Designing a minibinder against a DUF1842 domain-containing protein

We begin with a minibinder of 63 residues that lays its strands and loops against a largely strand-built face of its target. That target is a DUF1842 domain-containing protein from Chromatiaceae, possibly just one domain of it.

Here is the target: MKAMETEFYLVKLDFRPEIAGAGSMTLQLAVNPKRGTLNGRAEGLMRLGILQGSHFSANASGNLYKTGLKSMTRVVGMEGRATVSVPPPETGCYLTTFKASFAIDDDWNGVGSFAAGANIYDCHVTRAG

And here is the starting binder: MNIVKLKNHEIEIYHDEDKNPKPQYGATVNPIEGGPQSPAEFFDTKEELKEYIKEKEKEYGKQ

Predicted structure:
């Protein structure tokens, strides 16, 4: 058995905003490296105000491109739809756009951003687990 | 690493044996003639994946 799968694989990434307390996201990815495609499911938290945070979940798809560089070897752009909820005791949710883009090394660590709606969160990206 | 053939679609199966604690399986459904992939679905167990495959065989027809 090979130590590493060479066709279709999974990666889970943590997005941690540079600004502490601004939010967070976990992005579960299904990667087809031959096609250069990704499909993912995101779950995260966004800070919408001083005292308010909103949980969101999203489905997204996108592309993975090789850069030819030694450091950040891949760039990914993804988009999709997010469902954003408010924290209890309030109820309600809304649909909005989801976007994520990131540059990563061979170990899937790097920098990037996500947005569920209007605000963009600049993040450090690390492989979970 | 696996493809399951359906009548006019195929299922791409994603697996990570060594690196992620969970989920260990994923799947997308693709039209053979082109068009958008389904959203990815993720599963903790092979049994859940098998049930998903059976559901898609009912939905799209076996090859």
């Amino acid at each position: 058995m090979k130590a590493m799968e060479t066709e279709f694989y999974l990666v889970k990434l943590d997005f941690r905003p540079e600004i502490a307390g601004a939010g967070s996201m976990t992005l579960q990815l299904a990667v087809n490296p031959k096609r250069g495609t990704l499909n993912g499911r995101a779950e995260g938290l966004m800070r919408l105000g001083i005292l308010q945070g909103s949980h969101f979940s999203a489905n997204a798809s996108g592309n993975l491109y090789k850069t030819g560089l030694k450091s950040m070897t891949r760039v990914v752009g993804m988009e999709g739809r997010a469902t954003v909820s408010v924290p209890p005791p309030e109820t309600g949710c809304y649909l909005t756009t989801f976007k994520a883009s990131f540059a990563i090394d061979d170990d899937w660590n790097g920098v990037g951003s996500f947005a569920a709606g209007a605000n963009i969160y600049d993040c450090h990206v690390t492989r979970a687990g | 690493m696996n493809i399951v053939k359906l009548k006019n679609h195929e299922i791409e199966i994603y697996h990570d044996e060594d690196k992620n604690p969970k989920p260990q399986y994923g799947a997308t459904v693709n039209p053979i003639e082109g068009g958008p992939q389904s959203p990815a679905e993720f599963f903790d167990t092979k049994e859940e994946l098998k049930e998903y495959i059976k559901e898609k065989e009912k939905e799209y027809g076996k090859q």

Every structure and outcome you will see is computed, and none comes from a measurement.

On the binder's second strand, Tyr14 rests against the target's Phe8, Leu10, Ala30, Val31 and Asn32. Binder Phe42, on the fourth strand, covers an overlapping patch made of Leu10, Gln28, Leu29, Ala30 and Arg41. The binder's Ile3 and Glu12 also touch target Phe8, and Glu12 adds a hydrogen bond to Asn32 and a salt bridge to Arg35.

Along one binder loop, Asp16 meets target Leu10 and pairs with Arg127, Lys22 makes a backbone hydrogen bond to target Lys12, and Pro23 leans on target Gln28. The binder's Thr28, Gln37 and Ala40 gather around target Asn39. Each variant is made from the best design so far, which I will call the incumbent, and is compared with it.

Our first variant is N20T, and it is predicted to be harmless. Binder Asn20 sits in a loop and only grazes target Arg127, while threonine finds no lasting contact. There seems to be little at stake here, and we keep the starting design.

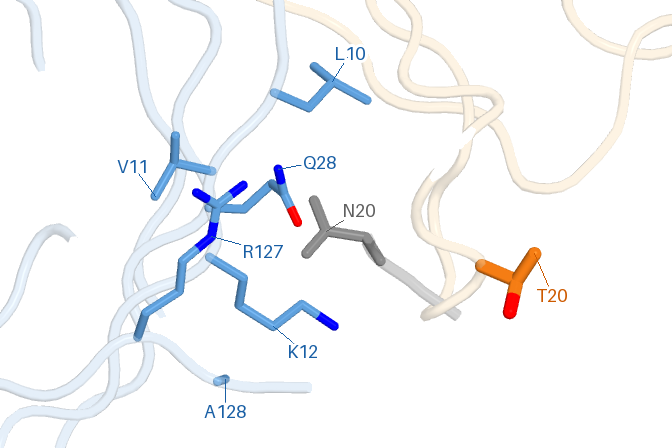
N20T, with the old side chain in gray, the new one in orange and target residues in blue, including Leu10, Lys12 and Arg127. Only one of the repeated predictions is pictured each time, with dashes for its possible hydrogen bonds; the description keeps to bonds found in a majority of the models.

Next comes N2F + Y14W, for which predicted binding is far weaker. Binder Asn2, in a loop, brushes target Phe8, while Tyr14 covers the patch around Phe8, Leu10 and Ala30. The variant has no reliable placement on the target. Tryptophan may be too bulky for that patch, but we cannot divide the blame between the mutations, and neither is kept.

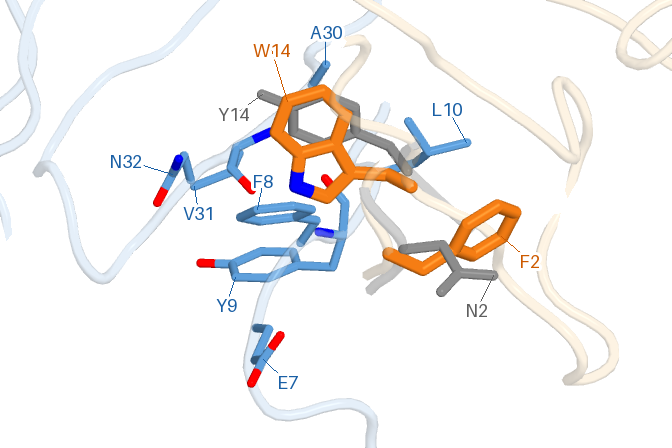
N2F + Y14W, shown with target Phe8, Leu10, Ala30 and Asn32.

G26N is predicted to be very harmful. Gly26, on the binder's third strand, lies just within reach of target Leu10, and with asparagine there the binding arrangement becomes uncertain. Glycine has only a hydrogen for a side chain, so my inference is that it leaves room for the proteins to approach closely. It stays.

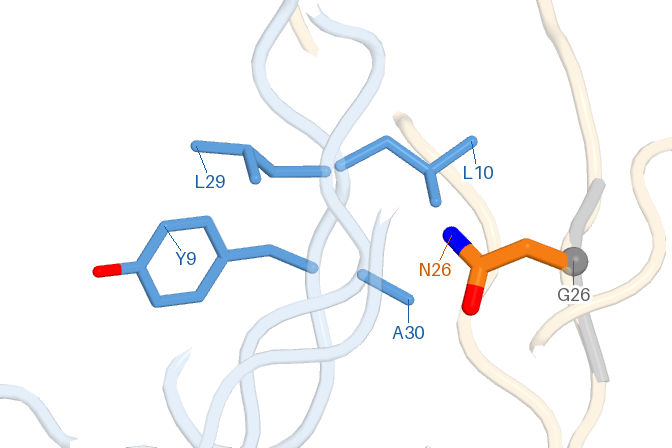
G26N beside target Tyr9, Leu10, Leu29 and Ala30.

Now take H15R, which is expected to be a stronger binder. His15, on the binder's second strand, makes only glancing contact with target Phe8, Tyr9 and Leu10. Arg15 forms backbone-to-backbone hydrogen bonds with Phe8 and Leu10, and binder Asp18 gains a salt bridge to target Arg127. Notice that those hydrogen bonds do not use arginine's charged tip. The mutation may instead help the strand line up against the target's backbone. This variant becomes the incumbent.

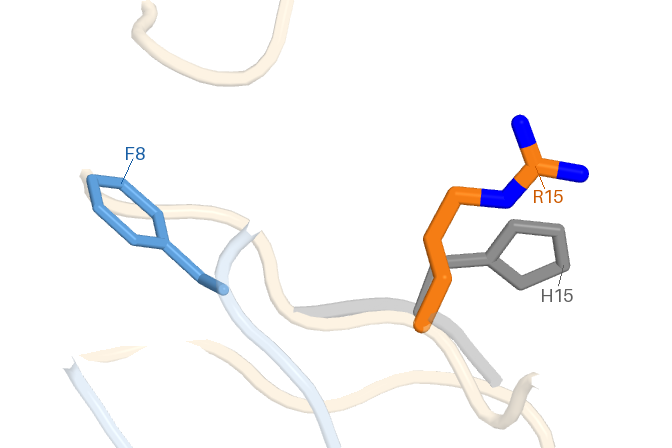
H15R next to target Phe8.

On that background, P21V is predicted to be helpful. Binder Pro21 has no persistent partner, whereas valine reaches from this loop to touch Gly129 lightly, at the target's C terminus. The new salt bridge from binder Asp18 disappears, so it is apparently dispensable. Removing proline's ring may let the loop settle differently, though so faint a contact hardly explains the gain. We carry Val21 forward with Arg15.

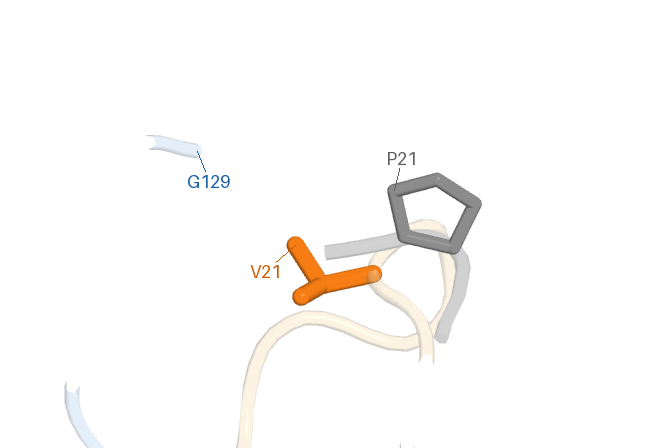
P21V next to target Gly129.

With Y14F + G26L, the design is far inferior by the score. In the incumbent, Tyr14 covers its original patch plus target Tyr9, and Gly26 skims target Leu10. The variant cannot be placed with confidence. Crowding by leucine would fit what we saw with asparagine at position 26, but this pair alone cannot tell us which mutation is responsible. The incumbent stands.

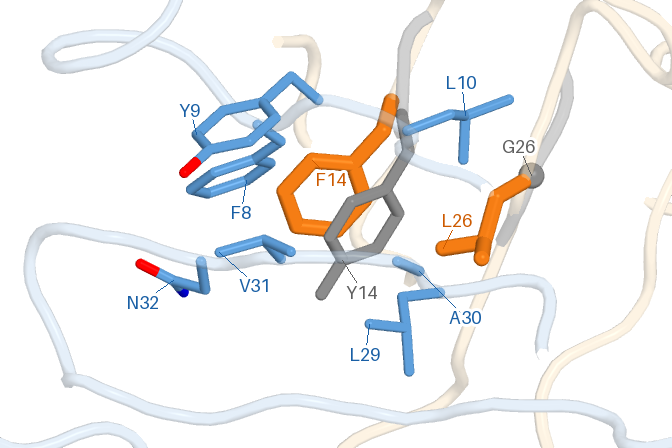
Y14F + G26L among target Phe8, Tyr9, Leu10 and Ala30.

K22D gives weaker predicted binding. Both lysine and aspartate at this binder loop position make the backbone hydrogen bond to target Lys12, so the contacts do not explain the loss. Reversing the charge could disturb a loop that already carries several acidic residues, but that is a guess. We retain lysine.

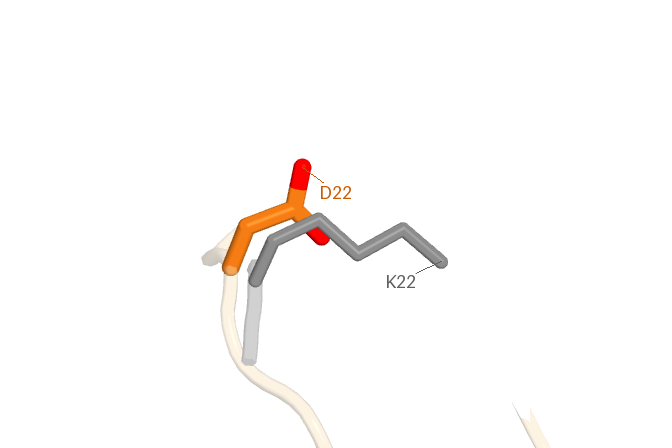
K22D on the binder, with no target residue near enough to be drawn.

What about R15M? It is level with the incumbent by the score. At this stage binder Arg15 pairs its backbone with target Leu10, and methionine pairs with both Phe8 and Leu10. An uncharged side chain does about as well, which suggests that positive charge is not what matters on this part of the strand. With no clear gain, arginine stays.

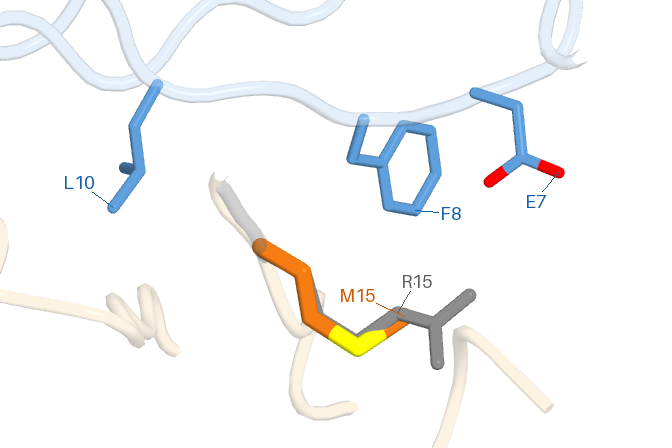
R15M alongside target Glu7, Phe8 and Leu10.

The variant Y14D + Q24M is expected to be a much weaker binder. Before the change, binder Tyr14 lies across the patch around target Phe8 and Leu10, and Gln24, on the third strand, just reaches Leu10. Afterward there is no dependable model of the complex. Putting a short, charged side chain on a mostly nonpolar surface is a plausible cause, although methionine's part is not isolated. Both mutations are dropped.

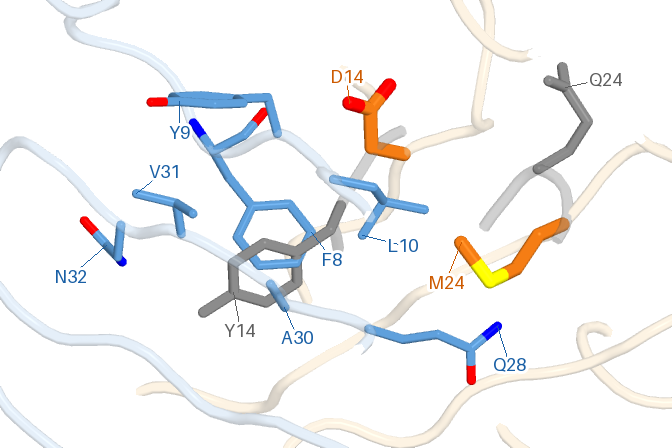
Y14D + Q24M with target Phe8, Leu10, Gln28 and Ala30.

In the binder loop, D16T + P23S is predicted to be harmful. Threonine keeps aspartate's contact with target Leu10. Serine, however, only brushes target Leu10 and Gln28, where proline sits firmly against Gln28, and binder Lys22 loses its backbone hydrogen bond to target Lys12. Perhaps proline's rigidity holds its neighbor in position, though either mutation could contribute. We keep neither.

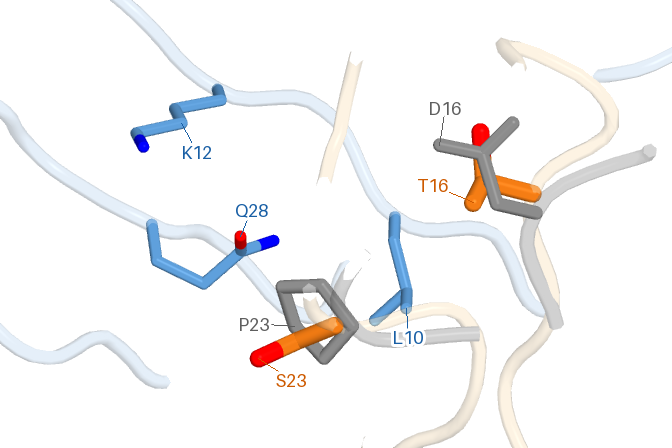
D16T + P23S near target Leu10, Lys12 and Gln28.

For Y14P, predicted binding is far weaker. Binder Tyr14's broad contact, from target Phe8 across to Asn32, gives way to a complex with no trustworthy arrangement. This time the loss belongs to position 14 alone. Proline removes the aromatic ring and also fits poorly in a strand, since it restricts the backbone and lacks an amide hydrogen. Either effect could matter, and the variant is set aside.

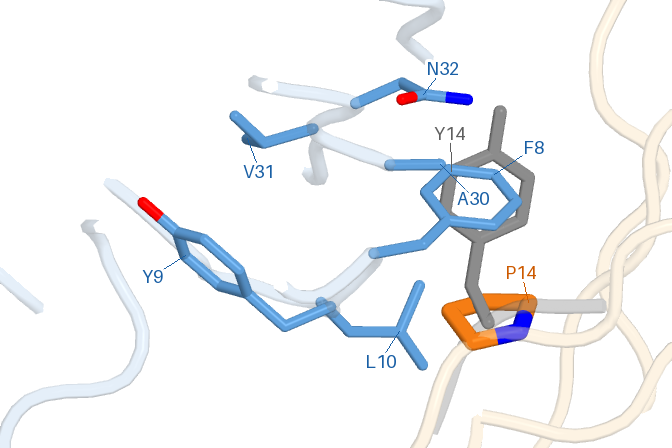
Y14P facing target Phe8, Tyr9, Leu10, Ala30, Val31 and Asn32.

Over on the fourth strand, F42Y is predicted to be harmless. Tyrosine keeps phenylalanine's contacts with target Leu10, Gln28 and Arg41 but gives up Leu29 and Ala30. Binder Ser38 and Ala40 gain backbone hydrogen bonds to target Asn39, while binder Tyr14 no longer rests on target Asn32. The gains and losses appear to cancel, so we stay with phenylalanine.

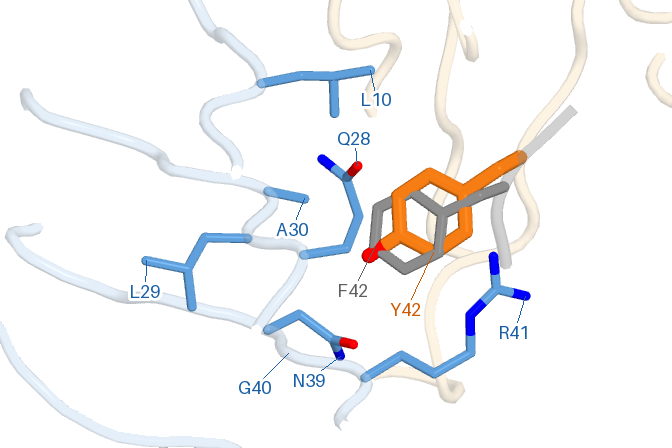
F42Y with target Leu10, Gln28, Ala30, Asn39 and Arg41.

E12S leaves predicted binding about the same. Serine, on the binder's second strand, still touches target Phe8, but lacks glutamate's hydrogen bond to Asn32 and salt bridge to Arg35. Binder Tyr14 also loses its contact with Asn32. Why so little effect? Polar groups give up favorable interactions with water when they pair, so these bonds may bring little net benefit. The incumbent keeps Glu12.

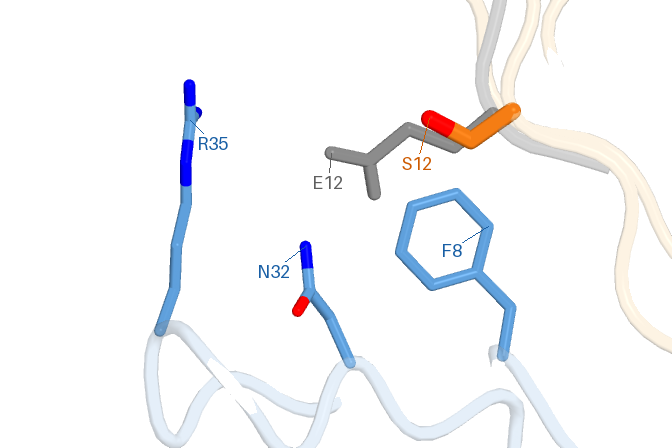
E12S beside target Phe8, Asn32 and Arg35.

We turn to P23Q, which is inferior by the score. Binder Pro23 rests on target Gln28, whereas the glutamine holds no steady contact, and the backbone hydrogen bond from binder Lys22 to target Lys12 goes too. That bond has now vanished in both variants that replace this proline, supporting the idea that its ring shapes the loop. Proline stays.

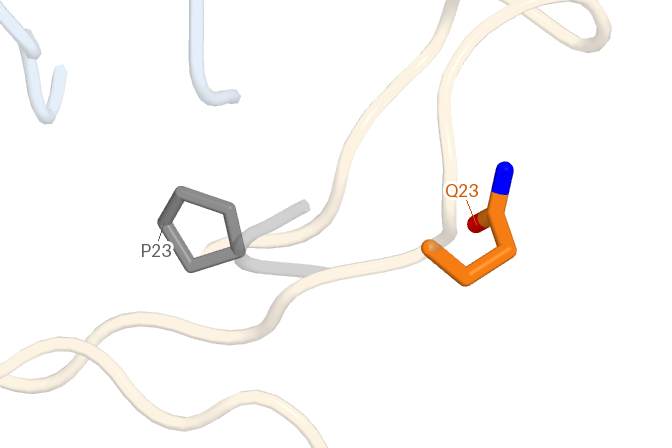
P23Q on the binder, with no target residue close enough to appear.

F42R is expected to make a far weaker binder. The binder's phenylalanine covers target Leu10, Leu29 and Ala30 and touches Gln28 and Arg41, and with arginine no convincing docked structure emerges. A positive charge probably suits neither the nonpolar surface nor the neighboring target arginine. Since tyrosine is tolerated, an aromatic ring seems to be the useful feature, and we keep Phe42.

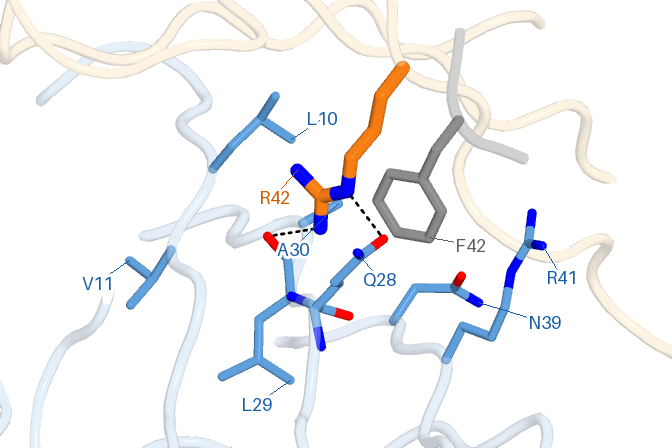
F42R among target Leu10, Gln28, Leu29, Ala30 and Arg41.

Then we have A40W, predicted to be severely harmful. Binder Ala40 tucks its methyl group against target Asn39 from a loop, while the tryptophan variant has no well-defined position on the target. There is probably too little space for so large a ring system, and alanine remains.

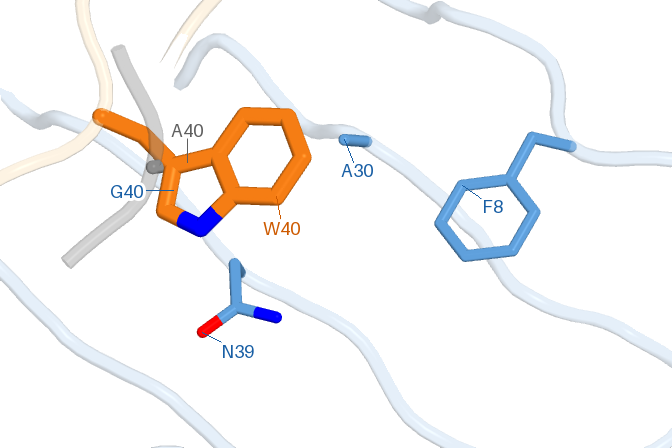
A40W with target Phe8, Ala30, Asn39 and Gly40.

With N30L, predicted binding is stronger. This position on the binder's third strand only grazes target Arg35, whether it holds asparagine or leucine, so the contacts offer no clear explanation. Leucine generally suits a strand better and could favor the nonpolar stem of that arginine, but both ideas are inferences. Leu30 joins Arg15 and Val21 in the incumbent.

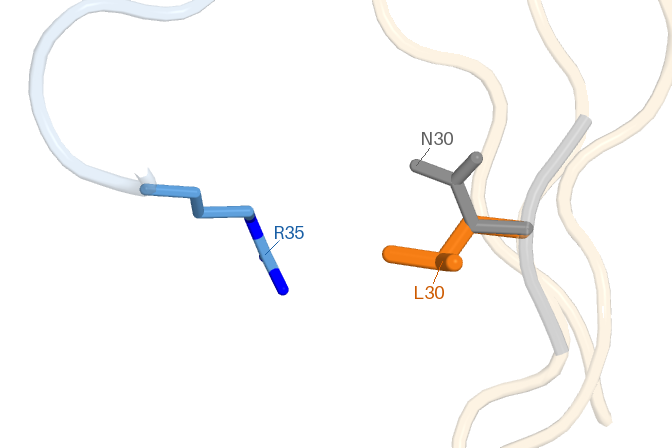
N30L next to target Arg35.

Consider Y14F + D16Q, which is superior by the score. Binder Phe14 covers the same target residues as tyrosine: Phe8, Tyr9, Leu10, Ala30, Val31 and Asn32. In the adjoining loop, Gln16 touches target Leu10 as aspartate does, and binder Val21 now settles against target Gly129. Shedding a hydroxyl and a charge may suit this mostly nonpolar surface, although neither mutation can claim the credit alone. Both are kept. Since phenylalanine is acceptable here, G26L becomes the likelier cause of the earlier loss with Y14F + G26L.

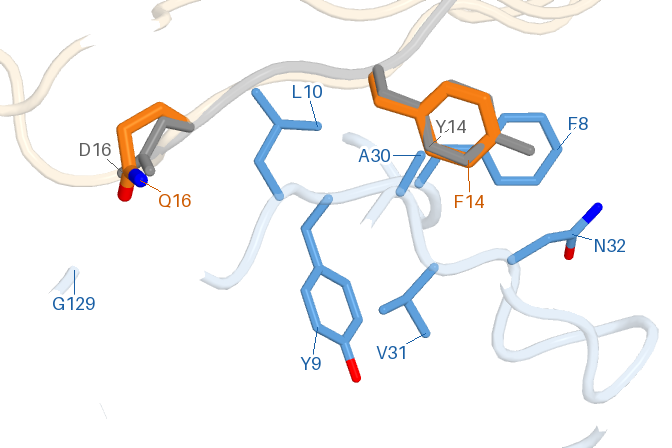
Y14F + D16Q with target Phe8, Leu10, Ala30, Asn32 and Gly129.

That variant is our best design overall. It carries Y14F + H15R + D16Q + P21V + N30L, its interface is modelled with confidence, and its predicted binding is far stronger than that of the starting design.

Here is its sequence: MNIVKLKNHEIEIFRQEDKNVKPQYGATVLPIEGGPQSPAEFFDTKEELKEYIKEKEKEYGKQ

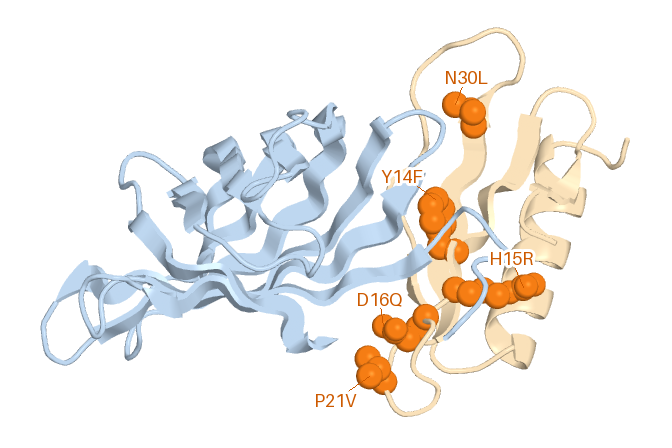
The whole final complex, with the target in pale blue, the binder in pale orange and the side chains that differ from the start as orange spheres.

So what does this target want from a binder? The predictions favor aromatic rings at binder positions 14 and 42, covering the surface around target Leu10 and Ala30. Phenylalanine or tyrosine serves at either. They also favor backbone pairing from position 15 to target Phe8 and Leu10, which arginine and methionine both support.

Around that center, they favor Val21, Lys22 and Pro23 in the binder loop that passes target Gly129, Lys12 and Gln28, and binder Leu30, which in the final model lies against target Arg35. Neutral glutamine fits at position 16, while position 20 and the salt bridge from position 12 appear to matter little.

The predictions argue against proline at 14 and arginine at 42, and, less directly, against aspartate or tryptophan at 14. They also discourage aspartate at 22 and replacing the proline at 23. And where the proteins seem to come close, they favor staying small, with glycine at binder position 26 and alanine at 40.